# Reading mutations at a nanobody's interface with ThiS

The target is the sulfur carrier protein ThiS: MNHALPPDPPRATVTLGGEPHPLLPGDTLAALLQRLGHAPEAVATAVNGAFVARALRDSHVLRDGDQVHCFKPIVGG

The starting binder is a 124-residue nanobody: DVQLVESGGGLVHPGGSLRLSCAASGRTSSIFAMGWFRQAPGKDREFVAAIFVGSGGTYYADSVQGRFTISRDNDKNSVYLQMNSLKPEDTAVYYCAAELDDDEVSESGKAVYWGRGTQVTVSS

In silico complex, binder last:
């Protein structure tokens, strides 16, 4: 039986600092930060208009269209 | 526990300026970062600006970059938002928020605290 494969579904994305970034299924905020290479203790984050504390990132599942901001505490160059 | 009190909201015409203040009290030595968020009528709350207590590093949403400046007064545990070149789209309730360090989380487990908000209206 032949059936045409559908086009790949649109990938879920978040906005990270104004730019789209793809999500993996079940991505948490912690998992996204790990993929980006950020040291978790060195950044603060907000999702959809609220800070997400570091301890809660592992349980914060990201969804398509979430607005994510990752703020680094910059201490000199 | 941390208490946050916003002030400085008001009515201003387009192109005008306002300065918001947020006074923090309580366990202020435990604060890792402070920021401003806003919620316009019928819209979801959104990030505006943040400042780190230790480094003083600042970050802004794209929609306010170059027009708004966040700053902090260490002696008074206060954070400010200078808003210049205001547009009708900036109309919202502005909320101050603080995130505590992980190892300073309160007995209630609460790591993020919010103020009650201050109204900013930009209208002719």

The site spans target strands carrying Ala44, Ala46, Phe51, His69 and Phe71, helical positions including Glu41 and Arg54, and a loop containing Lys72, Pro73 and Ile74. Residues are numbered sequentially along each chain, without an antibody numbering scheme. Every structure and binding effect here is computed, and none is measured.

Each candidate mutates the parent sequence, the best binder so far, and is compared with it.

## Candidate 1: methionine 34 to glutamate, phenylalanine 52 to leucine

What follows from an acid in CDR1 and a smaller hydrophobic residue in CDR2?

Result: The pair is computed to be favorable and is carried forward. Binder Phe52 lies against the target's Ala44, Phe71, Lys72 and Pro73, whereas leucine keeps only Phe71 and Pro73. Position 34 just grazes target Phe51 either way, and binder Ala33 now meets that ring. Less bulk at 52 may ease the fit, but the two effects are not separated.

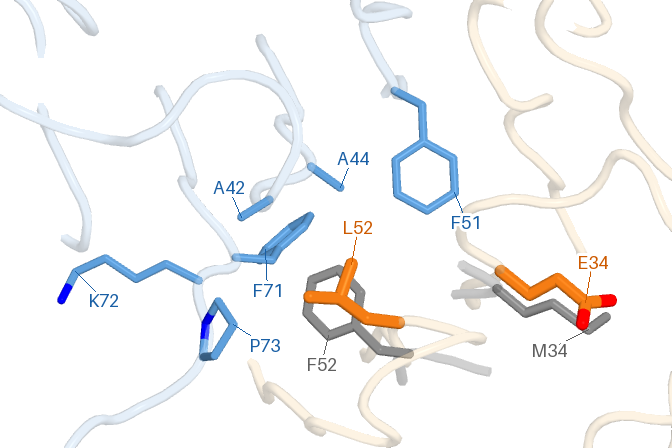
Phenylalanine 52 to leucine and methionine 34 to glutamate near target Phe51, Phe71 and Pro73, with old side chains gray, new ones orange and target residues blue. These views use one predicted model apiece and draw its polar contacts as dashes; a bond that most other predictions lack is treated as absent in the text.

## Candidate 2: alanine 50 to glycine

Does one methyl group in CDR2 matter?

Result: Removing it is predicted to stabilize the complex, and glycine joins the parent sequence. Alanine rests on the target's Phe51 and Phe71, while glycine only brushes Phe71. Binder Arg45 gains packing with target Gly49, and binder Tyr59 with target Cys70. The vacated space plausibly lets the surfaces settle together.

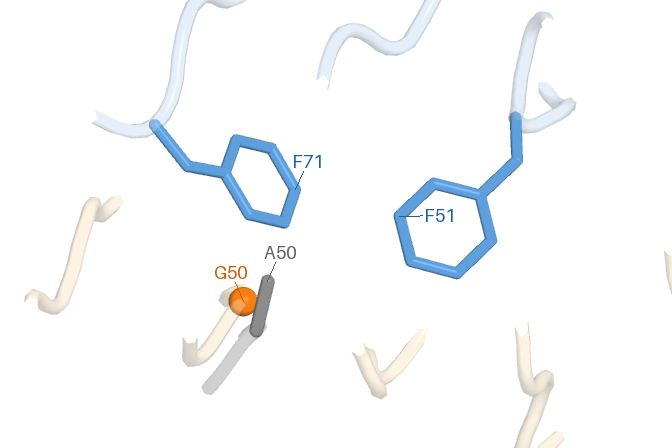
Alanine 50 to glycine beside target Phe51 and Phe71.

## Candidate 3: glutamate 34 to valine, glycine 50 to alanine, leucine 52 to phenylalanine

How do the original CDR2 residues fare with a valine in CDR1?

Result: This candidate underperforms in silico by a wide margin and is dropped. Val34 scarcely reaches the target, Ala50 presses on its Phe71, and Phe52 trades its Pro73 for Val43. Binder Ala33, Arg45 and Ser55 all lose packing. Renewed crowding is a reasonable inference, though no single mutation can be blamed.

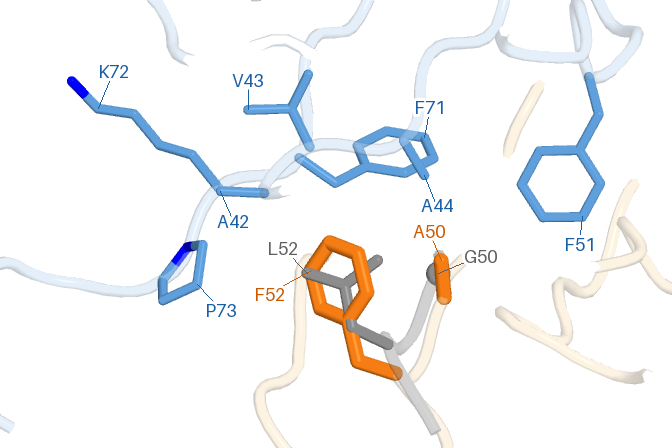
Leucine 52 to phenylalanine and glycine 50 to alanine near target Val43, Phe71 and Pro73.

## Candidate 4: glutamate 99 to serine

What happens when a long CDR3 acid becomes short and neutral?

Result: Predicted affinity is about unchanged, so the parent sequence stays. Glutamate touches the target's Phe51 and Ala53 and hydrogen-bonds to its Arg54 backbone. Serine keeps only Phe51, suggesting that the other interactions add little overall.

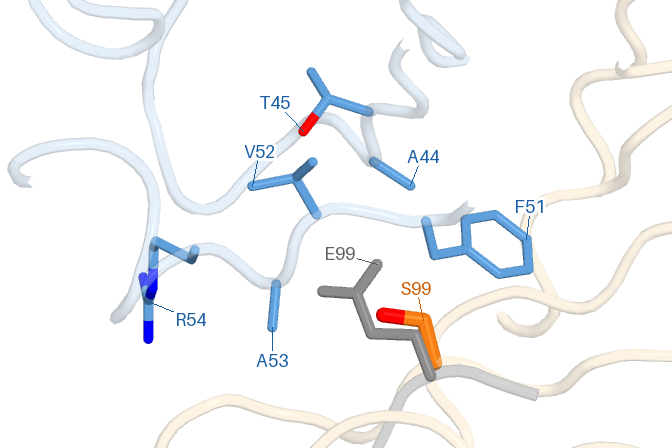
Glutamate 99 to serine near target Phe51, Ala53 and Arg54.

## Candidate 5: leucine 52 to tryptophan

How does the largest side chain fare in CDR2?

Result: It is predicted to destabilize the complex severely and is discarded. In the parent sequence, leucine now nestles among the target's Ala44, Phe71, Lys72 and Pro73. Tryptophan yields no reliable docked arrangement, perhaps because its double ring needs more room.

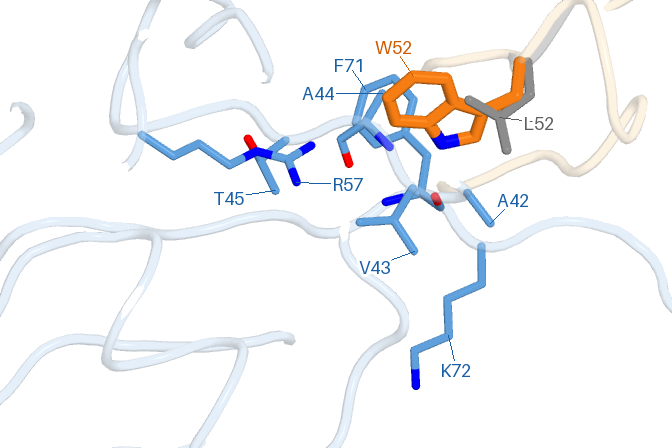
Leucine 52 to tryptophan, overlaid on the parent's pose, near target Ala44, Phe71 and Lys72.

## Candidate 6: phenylalanine 32 to tyrosine, alanine 97 to serine, alanine 111 to valine

What do two hydroxyls and a branched side chain bring to CDR1 and CDR3?

Result: Together they are expected to reduce affinity sharply and are not kept. Tyr32 retains packing on the target's Val43, Ala44 and Arg54, adding hydrogen bonds to its Glu41 and Val43 backbone. Val111 meets target Ala53 more fully, while binder Arg45 loses packing. Ser97 puts a polar group against target Phe51, which could be costly, but the contacts do not explain so large a decline.

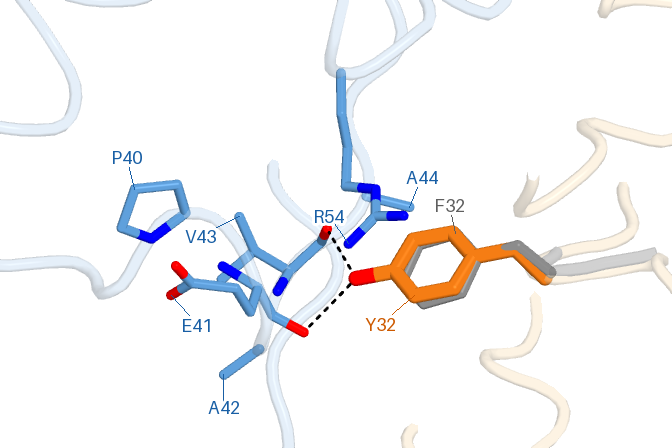
Phenylalanine 32 to tyrosine beside target Glu41, Val43 and Ala44.

## Candidate 7: glycine 35 to alanine, alanine 97 to proline, aspartate 102 to tyrosine

What comes of enlarging one CDR1 residue and two in CDR3?

Result: The trio outperforms in silico and becomes the parent sequence. Where glycine hardly reaches target Phe51, Ala35 contacts both it and Phe71. Pro97 stays on Phe51. Tyr102 gives up aspartate's salt bridge to target Arg54 and lies against Arg54 and Ala55, while binder Glu99 forms a bridge to that arginine. Fuller nonpolar coverage may outweigh packing lost at binder Ala33, Arg45 and Trp114, though the credit belongs to the set.

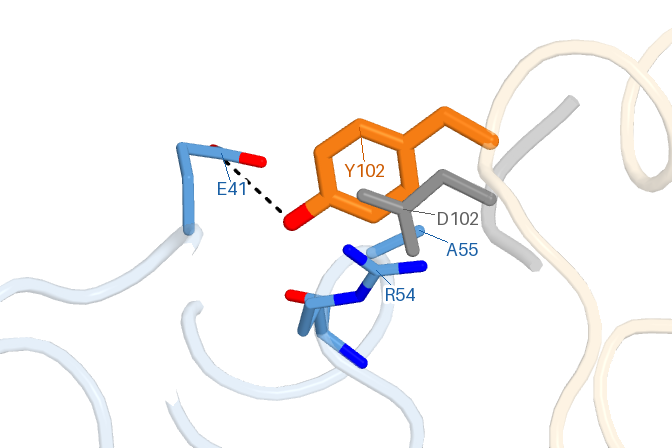
Aspartate 102 to tyrosine beside target Arg54 and Ala55.

## Candidate 8: tyrosine 59 to glutamate, lysine 110 to glutamate

How does the complex respond to new acids in CDR2 and CDR3?

Result: The pair is expected to enhance affinity, and both are retained. Glu59 preserves tyrosine's packing along the target's His69, Cys70 and Phe71, and its carboxylate offers His69 a hydrogen-bond partner. Binder Phe47 gains a backbone hydrogen bond with target Asn48, while binder Glu99 and Asp101 lose salt bridges to target Arg54. Position 110 makes no lasting contact either way, yet its charge reversal could still contribute.

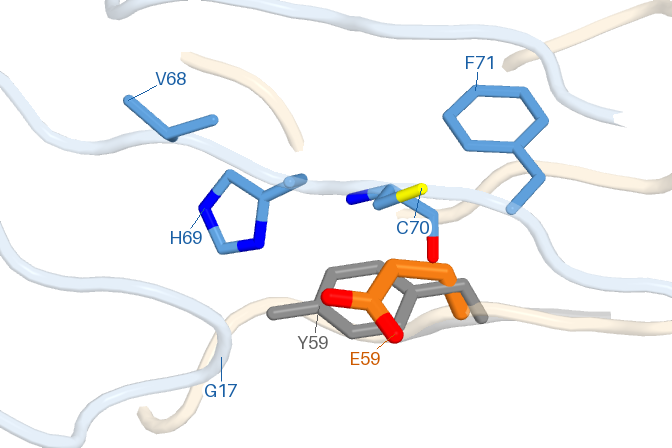
Tyrosine 59 to glutamate beside target His69, Cys70 and Phe71.

## Candidate 9: serine 55 to lysine

What does a positive charge do at this CDR2 position?

Result: It is computed to be roughly neutral and is not adopted. Both residues touch target Pro73, and lysine finds no new partner, so its charged tip probably stays in solvent.

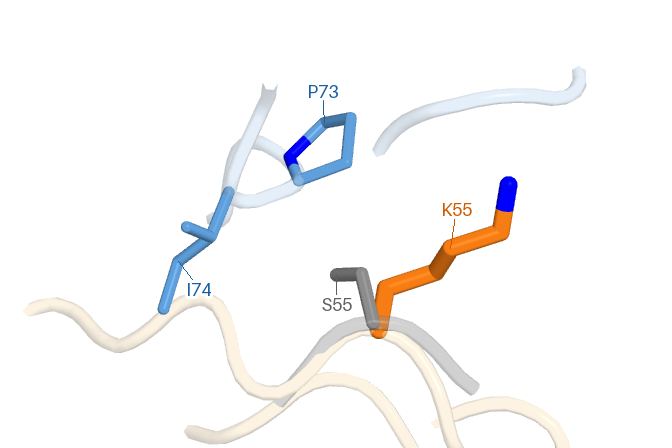
Serine 55 to lysine near target Pro73 and Ile74.

## Candidate 10: leucine 52 to isoleucine

Does it matter where this CDR2 side chain branches?

Result: Isoleucine is computed to be unfavorable, so leucine stays. It holds the target's Ala44 and Phe71 but releases Lys72 and Pro73, and binder Ala33 leaves Phe71. With the size identical, branching nearer the backbone seems to suit this surface less well.

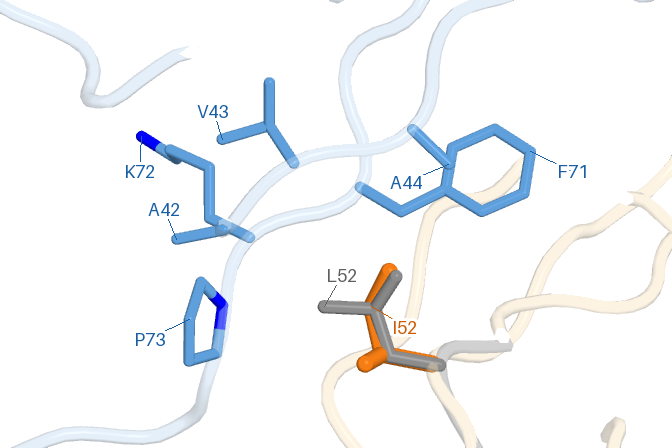
Leucine 52 to isoleucine among target Ala44, Phe71, Lys72 and Pro73.

## Candidate 11: alanine 33 to proline, leucine 52 to isoleucine, proline 97 to isoleucine

What happens when all three CDRs change together?

Result: The candidate underperforms drastically in silico and is set aside. The original residues at 33 and 52 contact target Phe71, and Pro97 contacts target Phe51. No dependable pose emerges for their replacements. Ile52 is already unfavorable alone, and a constrained backbone at 33 or bulk at 97 may compound that.

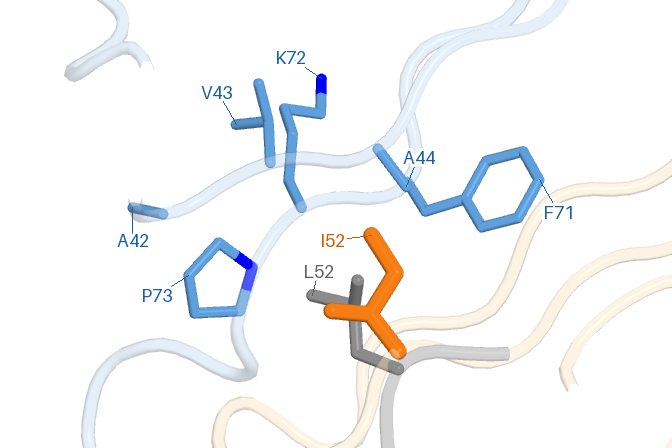
Leucine 52 to isoleucine, overlaid on the parent's pose, near target Ala44, Phe71 and Pro73.

## Candidate 12: glycine 50 to arginine

How does a long, charged side chain fare here in CDR2?

Result: It is predicted to destabilize the complex greatly, and glycine remains. Glycine lies just within reach of target Phe71, while arginine gives no trustworthy pose. Since even alanine does worse than glycine, lack of space is the likely reason, possibly aggravated by burying a charge.

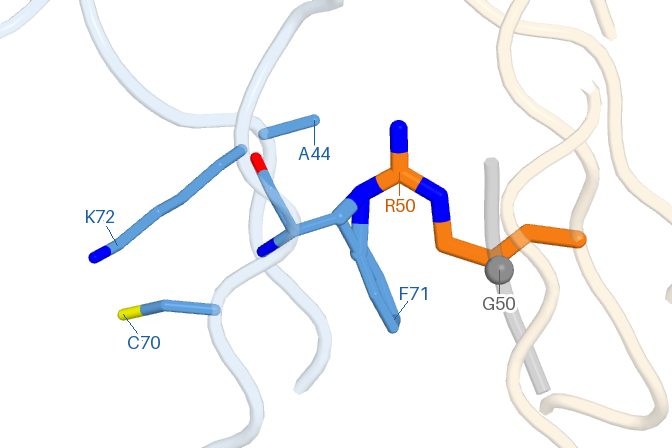
Glycine 50 to arginine near target Ala44, Cys70 and Phe71.

## Candidate 13: leucine 52 to phenylalanine, valine 112 to isoleucine

What do somewhat larger hydrophobic residues do in CDR2 and CDR3?

Result: The pair is computed to be strongly unfavorable and is dropped. Phe52 leaves the target's Ala44 and Phe71 for Ala42 and Val43. Ile112 adds target Ala53 to valine's Phe51 contact, as binder Glu99 loses Ala53. The displaced ring is a plausible cause, but isoleucine may share responsibility.

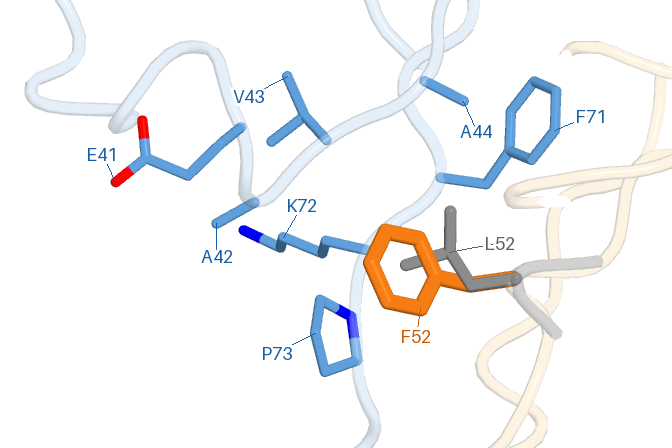
Leucine 52 to phenylalanine near target Ala42, Val43 and Phe71.

## Candidate 14: glycine 50 to valine, tyrosine 102 to tryptophan

What about a branched residue in CDR2 with a wider ring in CDR3?

Result: A steep reduction in affinity is expected, and neither is kept. Gly50 adjoins target Phe71 and Tyr102 covers target Arg54 and Ala55, but the candidate cannot be placed with confidence. Crowding at 50 would fit the earlier results, leaving tryptophan's own effect unknown.

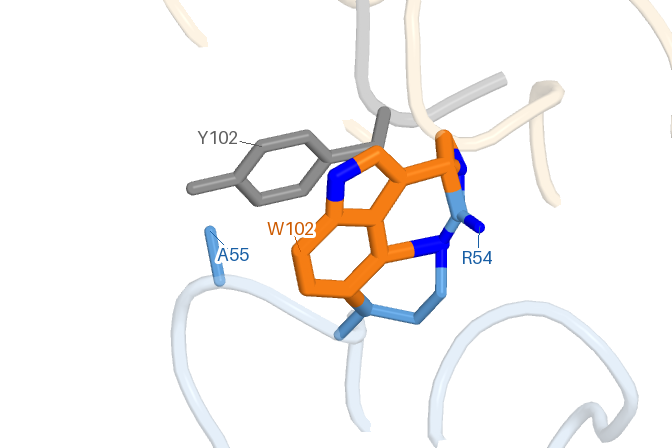
Tyrosine 102 to tryptophan beside target Arg54 and Ala55.

## Candidate 15: serine 55 to aspartate

What does a negative charge do at this CDR2 position?

Result: The candidate performs about evenly in silico, and serine stays. Aspartate keeps target Pro73 and adds packing and a backbone hydrogen bond with target Ile74. The cost of shedding water may cancel that gain.

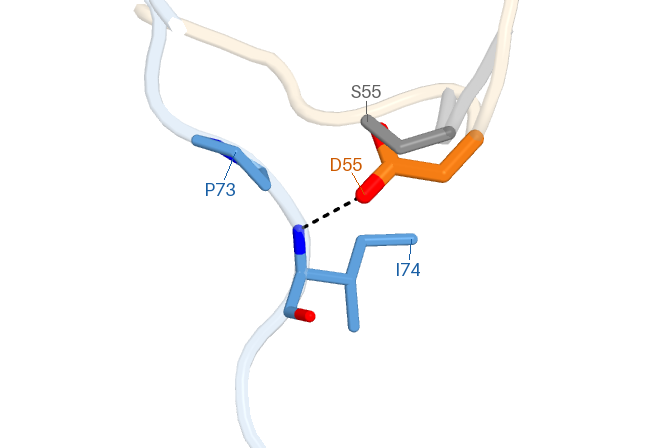
Serine 55 to aspartate beside target Pro73 and Ile74.

## Candidate 16: leucine 52 to valine

What is one carbon worth in this CDR2 side chain?

Result: Valine is expected to reduce affinity and is not retained. Of leucine's partners it keeps only target Phe71, suggesting that it is too short. Binder Glu59 also loses its hydrogen bond to target His69. A restored salt bridge from binder Glu99 to target Arg54 and a backbone bond from binder Thr58 to target Lys72 apparently fail to compensate.

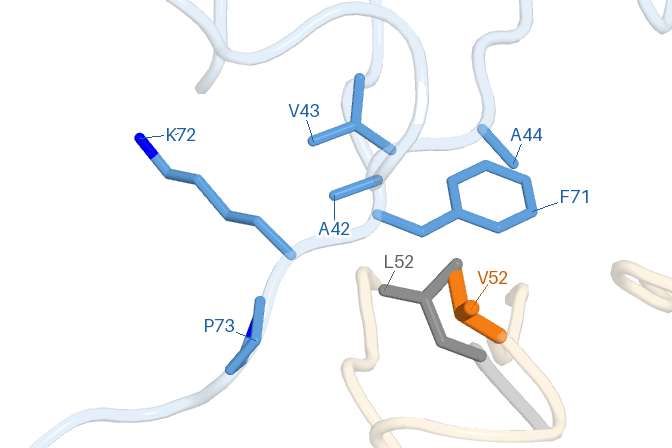
Leucine 52 to valine among target Ala44, Phe71, Lys72 and Pro73.

## Candidate 17: leucine 52 to tryptophan

How does this mutation behave in the current parent sequence?

Result: It is again predicted to destabilize the complex heavily and is discarded. This time tryptophan has a pose, missing target Phe71 and spreading onto Ala42 and Val43. Binder Phe32 loses its hold on target Val43 and Ala44, so the large ring appears to displace a neighbor.

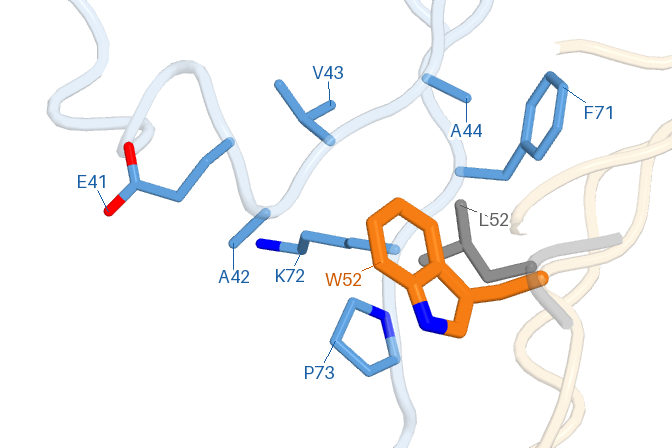
Leucine 52 to tryptophan near target Ala42, Val43, Ala44 and Phe71.

## Candidate 18: leucine 52 to proline, tyrosine 102 to lysine

What follows from a rigid residue in CDR2 and a basic one in CDR3?

Result: The pair is computed to be highly unfavorable, so the parent sequence stands. Pro52 loses target Ala44, and Lys102 abandons the target's Arg54 and Ala55 for a salt bridge with its Glu41. Binder Ala35 also comes off target Phe71. The new ion pair seems a poor exchange for this packing, though the mutations cannot be judged separately.

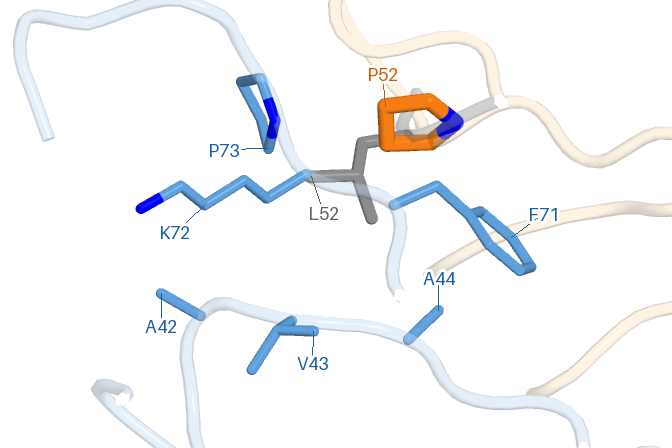
Leucine 52 to proline near target Ala44, Phe71 and Pro73.

## The final design

The best design is candidate 8: DVQLVESGGGLVHPGGSLRLSCAASGRTSSIFAEAWFRQAPGKDREFVAGILVGSGGTEYADSVQGRFTISRDNDKNSVYLQMNSLKPEDTAVYYCPAELDYDEVSESGEAVYWGRGTQVTVSS

It carries Glu34, Ala35, Gly50, Leu52, Glu59, Pro97, Tyr102 and Glu110. It far outperforms the starting nanobody in silico, with a confidently predicted interface.

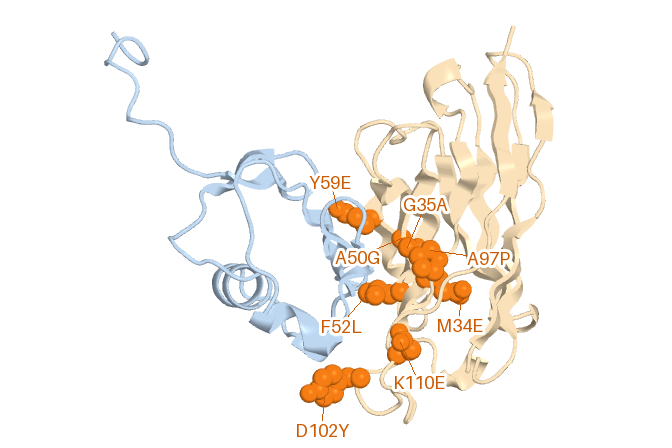
The final complex, with the target pale blue, the binder pale orange and side chains differing from the start as orange spheres.

## What ThiS wants from a binder

The predictions favor close, nonpolar coverage of the target's Phe51 and Phe71. Binder Ala35 touches both. Binder Phe37, Pro97 and Val112 surround Phe51, while Ala33, Phe47 and Leu52 meet Phe71. Nearby, binder Phe32 covers target Val43 and Ala44, and binder Arg45 hydrogen-bonds to the target's Gly49 backbone.

The clearest preferences lie in CDR2. Position 50 does best with glycine. Position 52 favors leucine, which spans the target's Ala44, Phe71, Lys72 and Pro73. Glu59 facing target His69 and Tyr102 against target Arg54 and Ala55 are also favored, though each arrives with other mutations. Position 55 tolerates either charge, and 99 tolerates serine.

The predictions argue against any added bulk at 50, and against aromatic or beta-branched residues at 52. They also discourage pursuing extra hydrogen bonds or salt bridges at the expense of the fit around the target's two phenylalanines.